Researcher: The target is the cyanophage baseplate Pam3 plug gp18 domain-containing protein from Lactobacillaceae.

Target sequence: MAIRSKFELDYDAPFVFETTFGNDDVYIGINYNEIGDFYTIDLYDAEFQPIIMGEKLVYGKRVWRRSVDPRVPAVDLIPMDESGKESTVAKANFGITVFLYIDTLVDETV

Starting minibinder: GERRIIFTNKKMDKPQVFDSAENFVNQVLNYPVDDDDEADEYYDILLDAVDAEMSAEELIALIAELVGDKSAEEDNEVEGIRIEIIQ

Modeller: The structures are predictions, and every binding outcome is computed from them rather than measured.

Researcher: What do the binder mutations K11M, L29Y and A39S do together?

Modeller: Computed binding goes down sharply. Loop residue K11 originally rests against target I35, while L29 in helix 1 and A39 in helix 2 just graze target R66. The variant has no reliable placement on the target. A bulky tyrosine might crowd that arginine, but any of the three could be responsible.

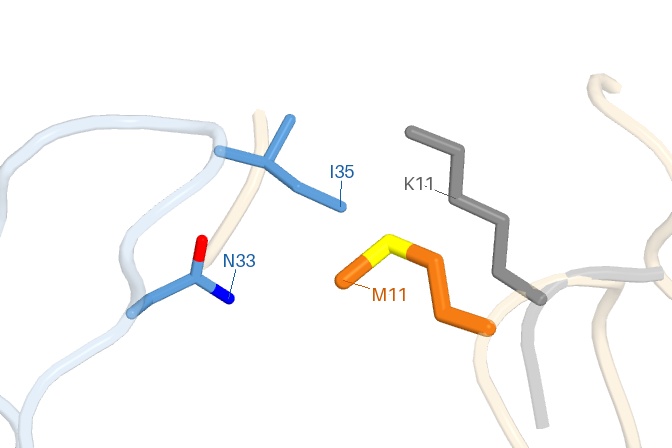
K11M overlaid on the parent's pose near target N33 and I35, with the old side chain gray, the new one orange and target residues blue. In every panel, a dashed line is a polar contact in that particular model; the text follows the consensus of the predictions, so the two can differ.

Researcher: How about N23S, D36S and I81V on the starting design?

Modeller: They bring a large predicted loss. In helix 1, N23 lies against target I52 and M53 and hydrogen-bonds to the M53 backbone. D36, in helix 2, touches target V58, and I81 in strand 3 makes no lasting contact. The variant's position is uncertain, so its new contacts are unknown.

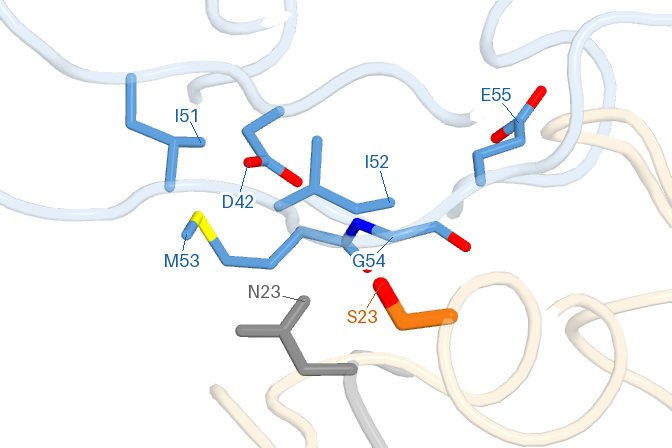
N23S overlaid on the parent's pose, beside target I52 and M53.

Researcher: And D36S with D51N and I86V?

Modeller: That is a much poorer predicted binder, again without a dependable pose. Only D36 touches the target in the parent, at V58; D51 in helix 2 and I86 in strand 3 have no stable partners there. Removing negative charge could weaken attraction to the target's basic residues, though no mutation is isolated.

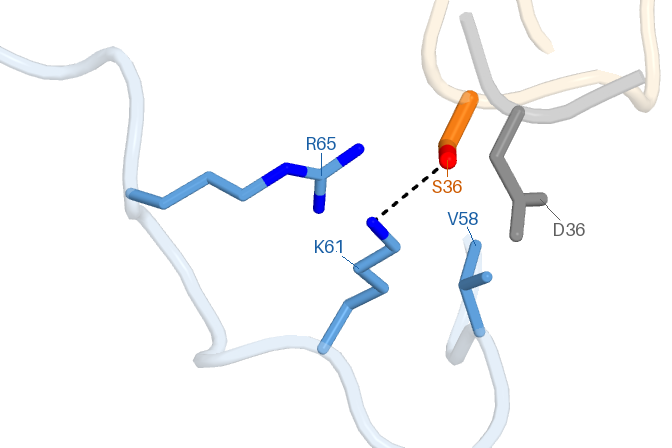
D36S with target V58, K61 and R65.

Researcher: What happens with M12I and I86V?

Modeller: The pair is predicted to be very damaging. Neither loop residue M12 nor strand residue I86 consistently touches the target, yet the variant has no clear docking position. The contacts don't explain this.

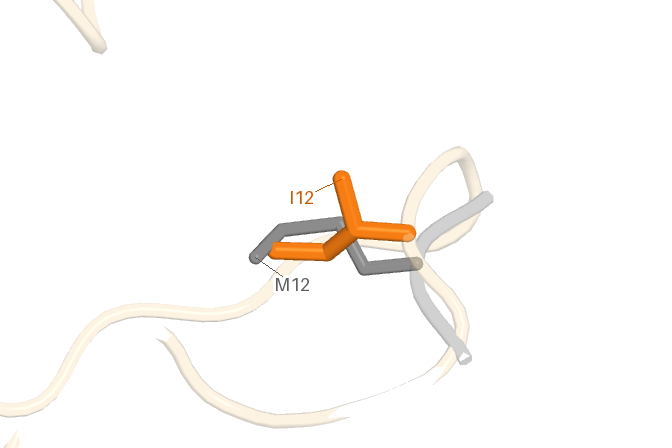
M12I overlaid on the parent's pose, with no target residue close enough to draw.

Researcher: What about F18Y and S71K?

Modeller: Computed binding falls steeply. F18 in strand 2 and S71 in a loop lie outside the interface, and the variant cannot be placed reliably. An effect on the binder's own fold is possible, but the contacts offer no explanation.

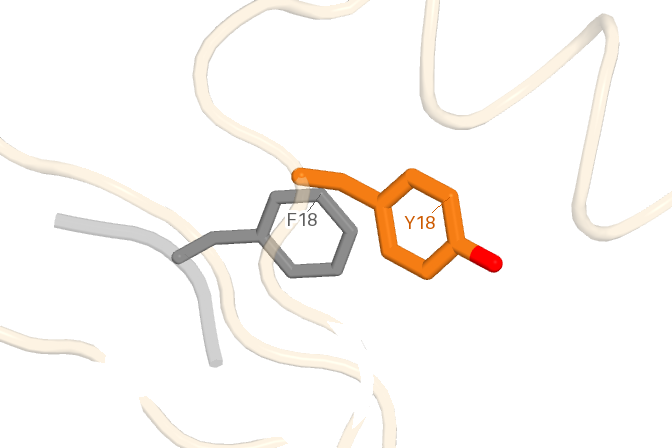
F18Y overlaid on the parent's pose, with no target residue in drawing range.

Researcher: Suppose the mutations are N26K and D37R.

Modeller: The predicted loss is large. N26, in helix 1, hydrogen-bonds to the target's M53 backbone and R66 while nestling against G54 and E55. Binder D37, in helix 2, brushes target K61. No trustworthy pose emerges for the variant. Lysine cannot accept hydrogen bonds as asparagine's amide does, and both new positive charges may be repelled by target K61 and R66.

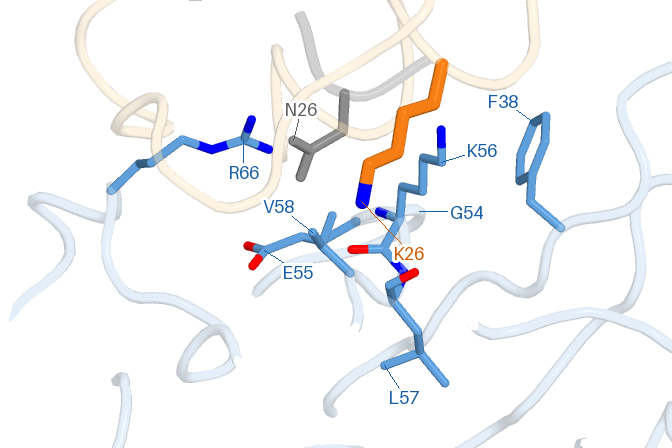
N26K overlaid on the parent's pose, among target G54, E55 and R66.

Researcher: How does S20N fare alongside D36S?

Modeller: It makes a far poorer predicted binder. Loop residue S20 has no regular target contact in the parent, whereas D36 meets target V58. With the variant's placement unresolved, I can't separate their effects, and the starting design remains the parent.

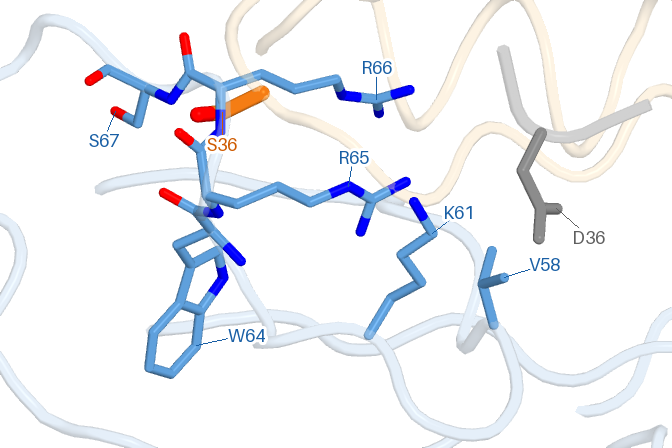
D36S overlaid on the parent's pose, near target V58, K61 and R65.

Researcher: And S20N alongside N23S?

Modeller: Computed binding goes up greatly, and this becomes the parent. N20 gains a hydrogen bond to the backbone of target I51. S23 gives up the packing against target I52 but still touches M53 and bonds to its backbone. A longer side chain at 20 and a shorter one at 23 may fit this target strand well together. Each appears earlier in a losing variant containing D36S, so the accompanying mutations seem to matter.

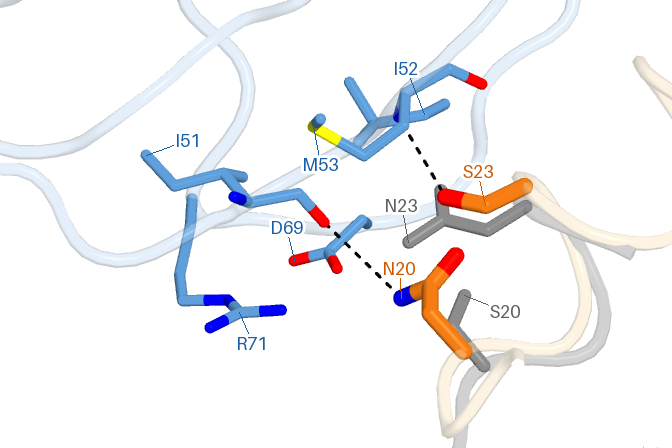
S20N and N23S beside target I51, I52 and M53.

Researcher: On that parent, what do T8R and I86V do?

Modeller: They are predicted to be damaging. These positions, in strands 1 and 3, have no persistent target contact before or after, so the cause is unclear. Every variant with I86V has lost ground, but it never appears alone.

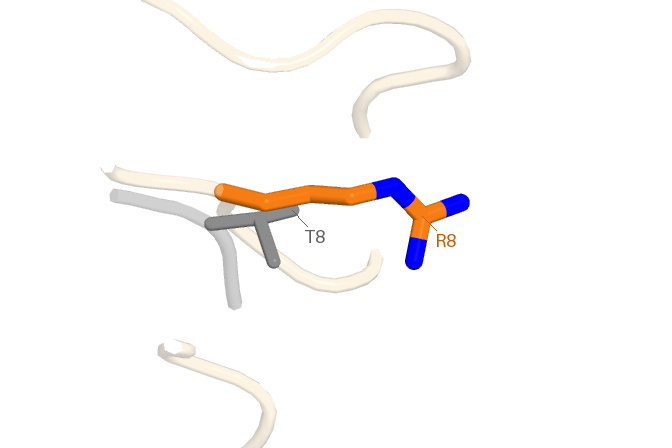
T8R, with no target residue near enough to show.

Researcher: What comes of N20H and E22K?

Modeller: A large predicted loss, with no well-defined pose. Besides replacing N20, which bonds to target I51, this removes E22 from helix 1. That glutamate lies against target I52 and S67 and hydrogen-bonds to S67 and the V68 backbone. Lysine might look attractive because target D69 is nearby, but it cannot replace glutamate as a hydrogen-bond acceptor, which may matter more.

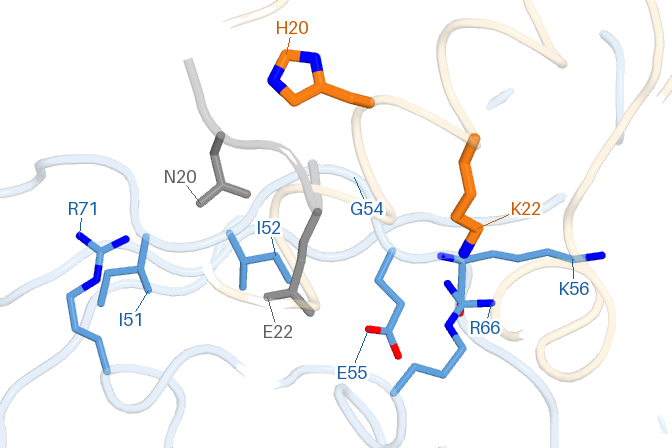
E22K and N20H overlaid on the parent's pose, with target I51, I52, R66 and R71.

Researcher: How about N9H, P32T and D36S?

Modeller: This is a better predicted binder, and all three carry forward. In the current parent, D36 forms a salt bridge with target K56 and touches V58. S36 loses the bridge, keeps the V58 contact, and packs against and hydrogen-bonds to target K61. Positions 9, in strand 1, and 32, in helix 1, have no stable target contact either way. The small hydroxyl plausibly suits this target loop, although the earlier losses with D36S suggest that any benefit depends on context.

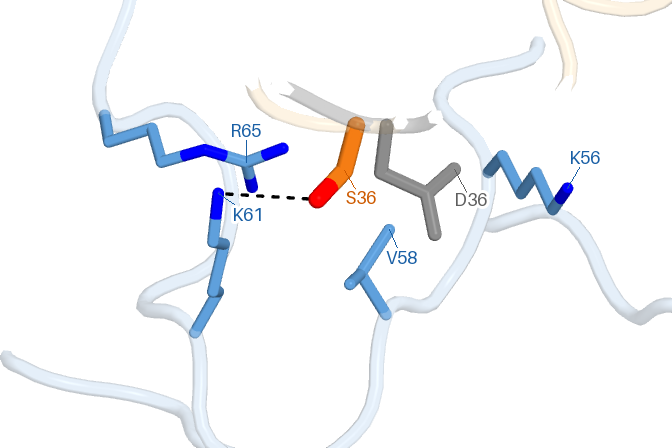
D36S among target K56, V58, K61 and R65.

Researcher: What if S23R and L29I are added?

Modeller: Computed binding drops a long way. The parent's S23 sits against target M53 and bonds to its backbone, while L29 only skims target R66. The variant has no convincing placement. Arginine may be too long for a spot that accommodates serine or asparagine, and beta-branched isoleucine could also strain helix 1.

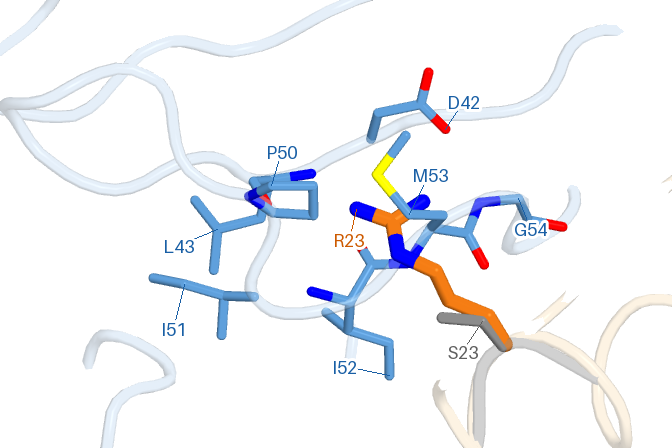
S23R overlaid on the parent's pose, near target I51, I52 and M53.

Researcher: And N30H with L47Q?

Modeller: That combination is predicted to be highly damaging. N30, in helix 1, leans on target F38 and hydrogen-bonds to the G54 backbone; binder L47, in helix 2, scarcely reaches target V68. The new pose is uncertain, but histidine's ring may fail to reproduce the amide's bonding geometry.

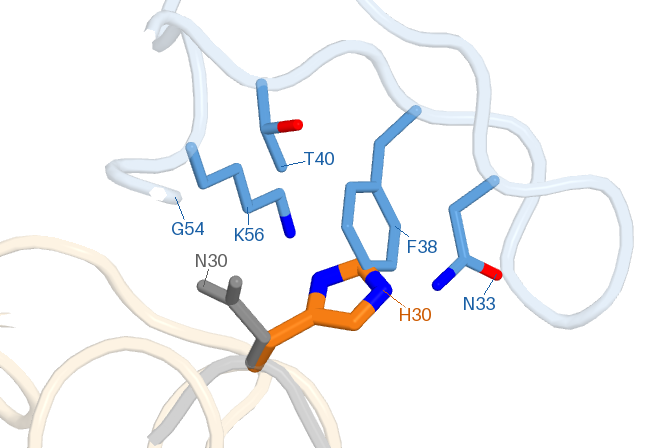
N30H overlaid on the parent's pose, beside target F38 and G54.

Researcher: What about N30S with A39I?

Modeller: It also gives a large predicted loss. S30 still touches target F38 but loses the bond to the G54 backbone, probably because serine is too short. I39 grazes target V58 and R65, where alanine grazed R66. Elsewhere, binder N26 loses its bond to target R66, and binder Y31 and S36 stop packing against target I35 and V58, respectively. New salt bridges, from binder D34 to target K56 and binder D44 to target R66, do not compensate.

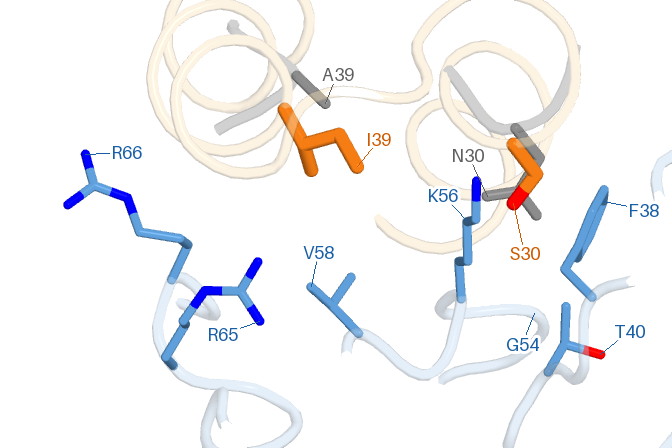
N30S and A39I with target F38, G54, V58 and R65.

Researcher: How do D37Q, A39K and D40E fare?

Modeller: They yield a much poorer predicted binder whose position is unresolved. In the parent's helix 2, D37 forms a salt bridge with target K61, and D40 with target K61, R65 and R66. Neutralizing D37 and putting lysine at 39, near target R66, probably spoils this charge match. D40E keeps the charge but changes its reach, with an effect I can't separate.

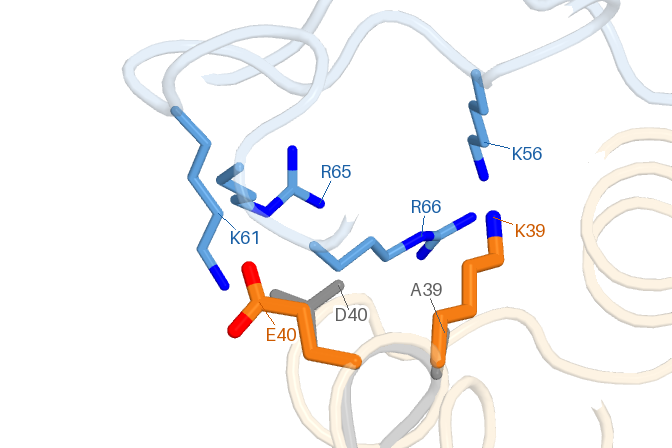
D40E and A39K overlaid on the parent's pose, near target K61, R65 and R66.

Researcher: What do E22G and Y31R do?

Modeller: Computed binding goes down markedly. G22 retains only a faint touch on target I52, losing the hydrogen bonds to S67 and V68. In helix 1, Y31 bonds to target N33 and rests on I35, whereas R31 holds no lasting contact. Packing between binder K11 and target I35, and between binder S36 and target K61, also disappears. Both mutations remove interactions, and flexible glycine may loosen the helix too.

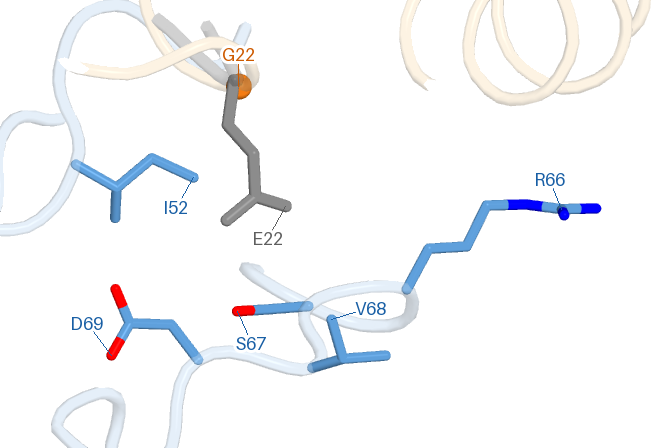
E22G with target I52, S67, V68 and D69.

Researcher: And D44P with I81V?

Modeller: The pair is predicted to be advantageous, and both are kept. D44, in helix 2, only brushes target R66, and P44 has no regular target contact. Nor does position 81, before or after. The contacts don't explain the gain, and proline usually disrupts helices, so I wouldn't generalize from it.

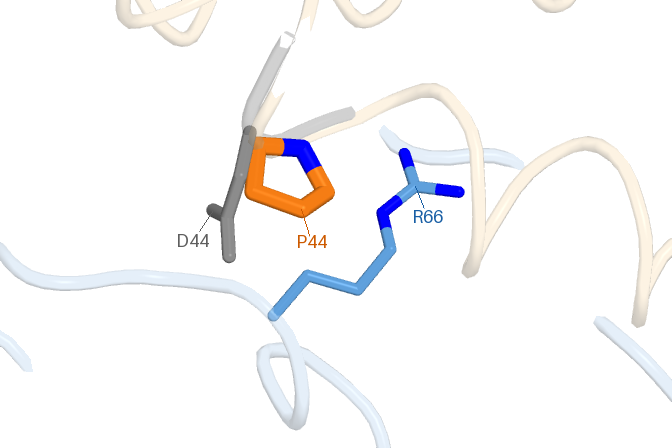
D44P with target R66.

Researcher: Which design is best overall?

Modeller: That last variant, a far better predicted binder than the start. It carries N9H, S20N, N23S, P32T, D36S, D44P and I81V. These include all three mutations of the second variant, so a predicted loss for a combination need not rule out its members.

Final sequence: GERRIIFTHKKMDKPQVFDNAESFVNQVLNYTVDDSDEADEYYPILLDAVDAEMSAEELIALIAELVGDKSAEEDNEVEGVRIEIIQ

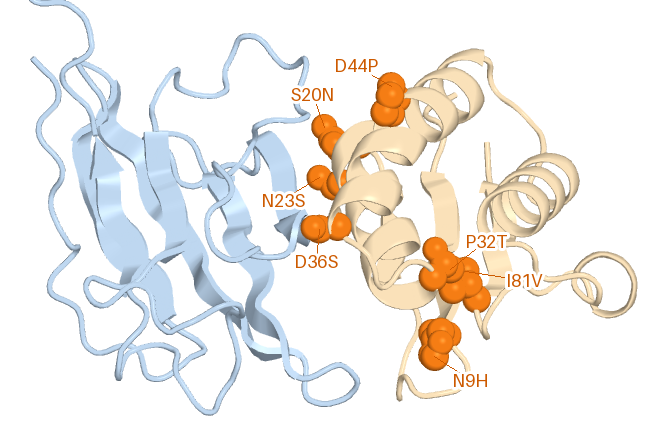
The final complex, with the target pale blue, the binder pale orange and side chains that differ from the start as orange spheres.

Researcher: What does this target want from a binder?

Modeller: The predictions favor a helix 1 that hydrogen-bonds to the target's backbone through compact polar side chains: serine at 23 and asparagine at 26 for target M53, and asparagine at 30 for target G54. Glutamate at 22 engages the target's S67 to D69 loop, while tyrosine at 31 and lysine at 11 cover target I35. Asparagine at 20 accompanies the largest predicted gain, though its bond to target I51 is not among the final contacts.

On helix 2, they favor aspartates at 37 and 40 facing the target's basic K61, R65 and R66 patch, with tyrosine at 43 against R66 and, in this background, serine at 36 bonding to K61. They disfavor variants that bring positive charge toward that patch, put long basic residues at 22, 23, 26 or 31, or strip away the hydrogen bonds at 22 and 30. Since every variant combines mutations, these single-position preferences remain inferences.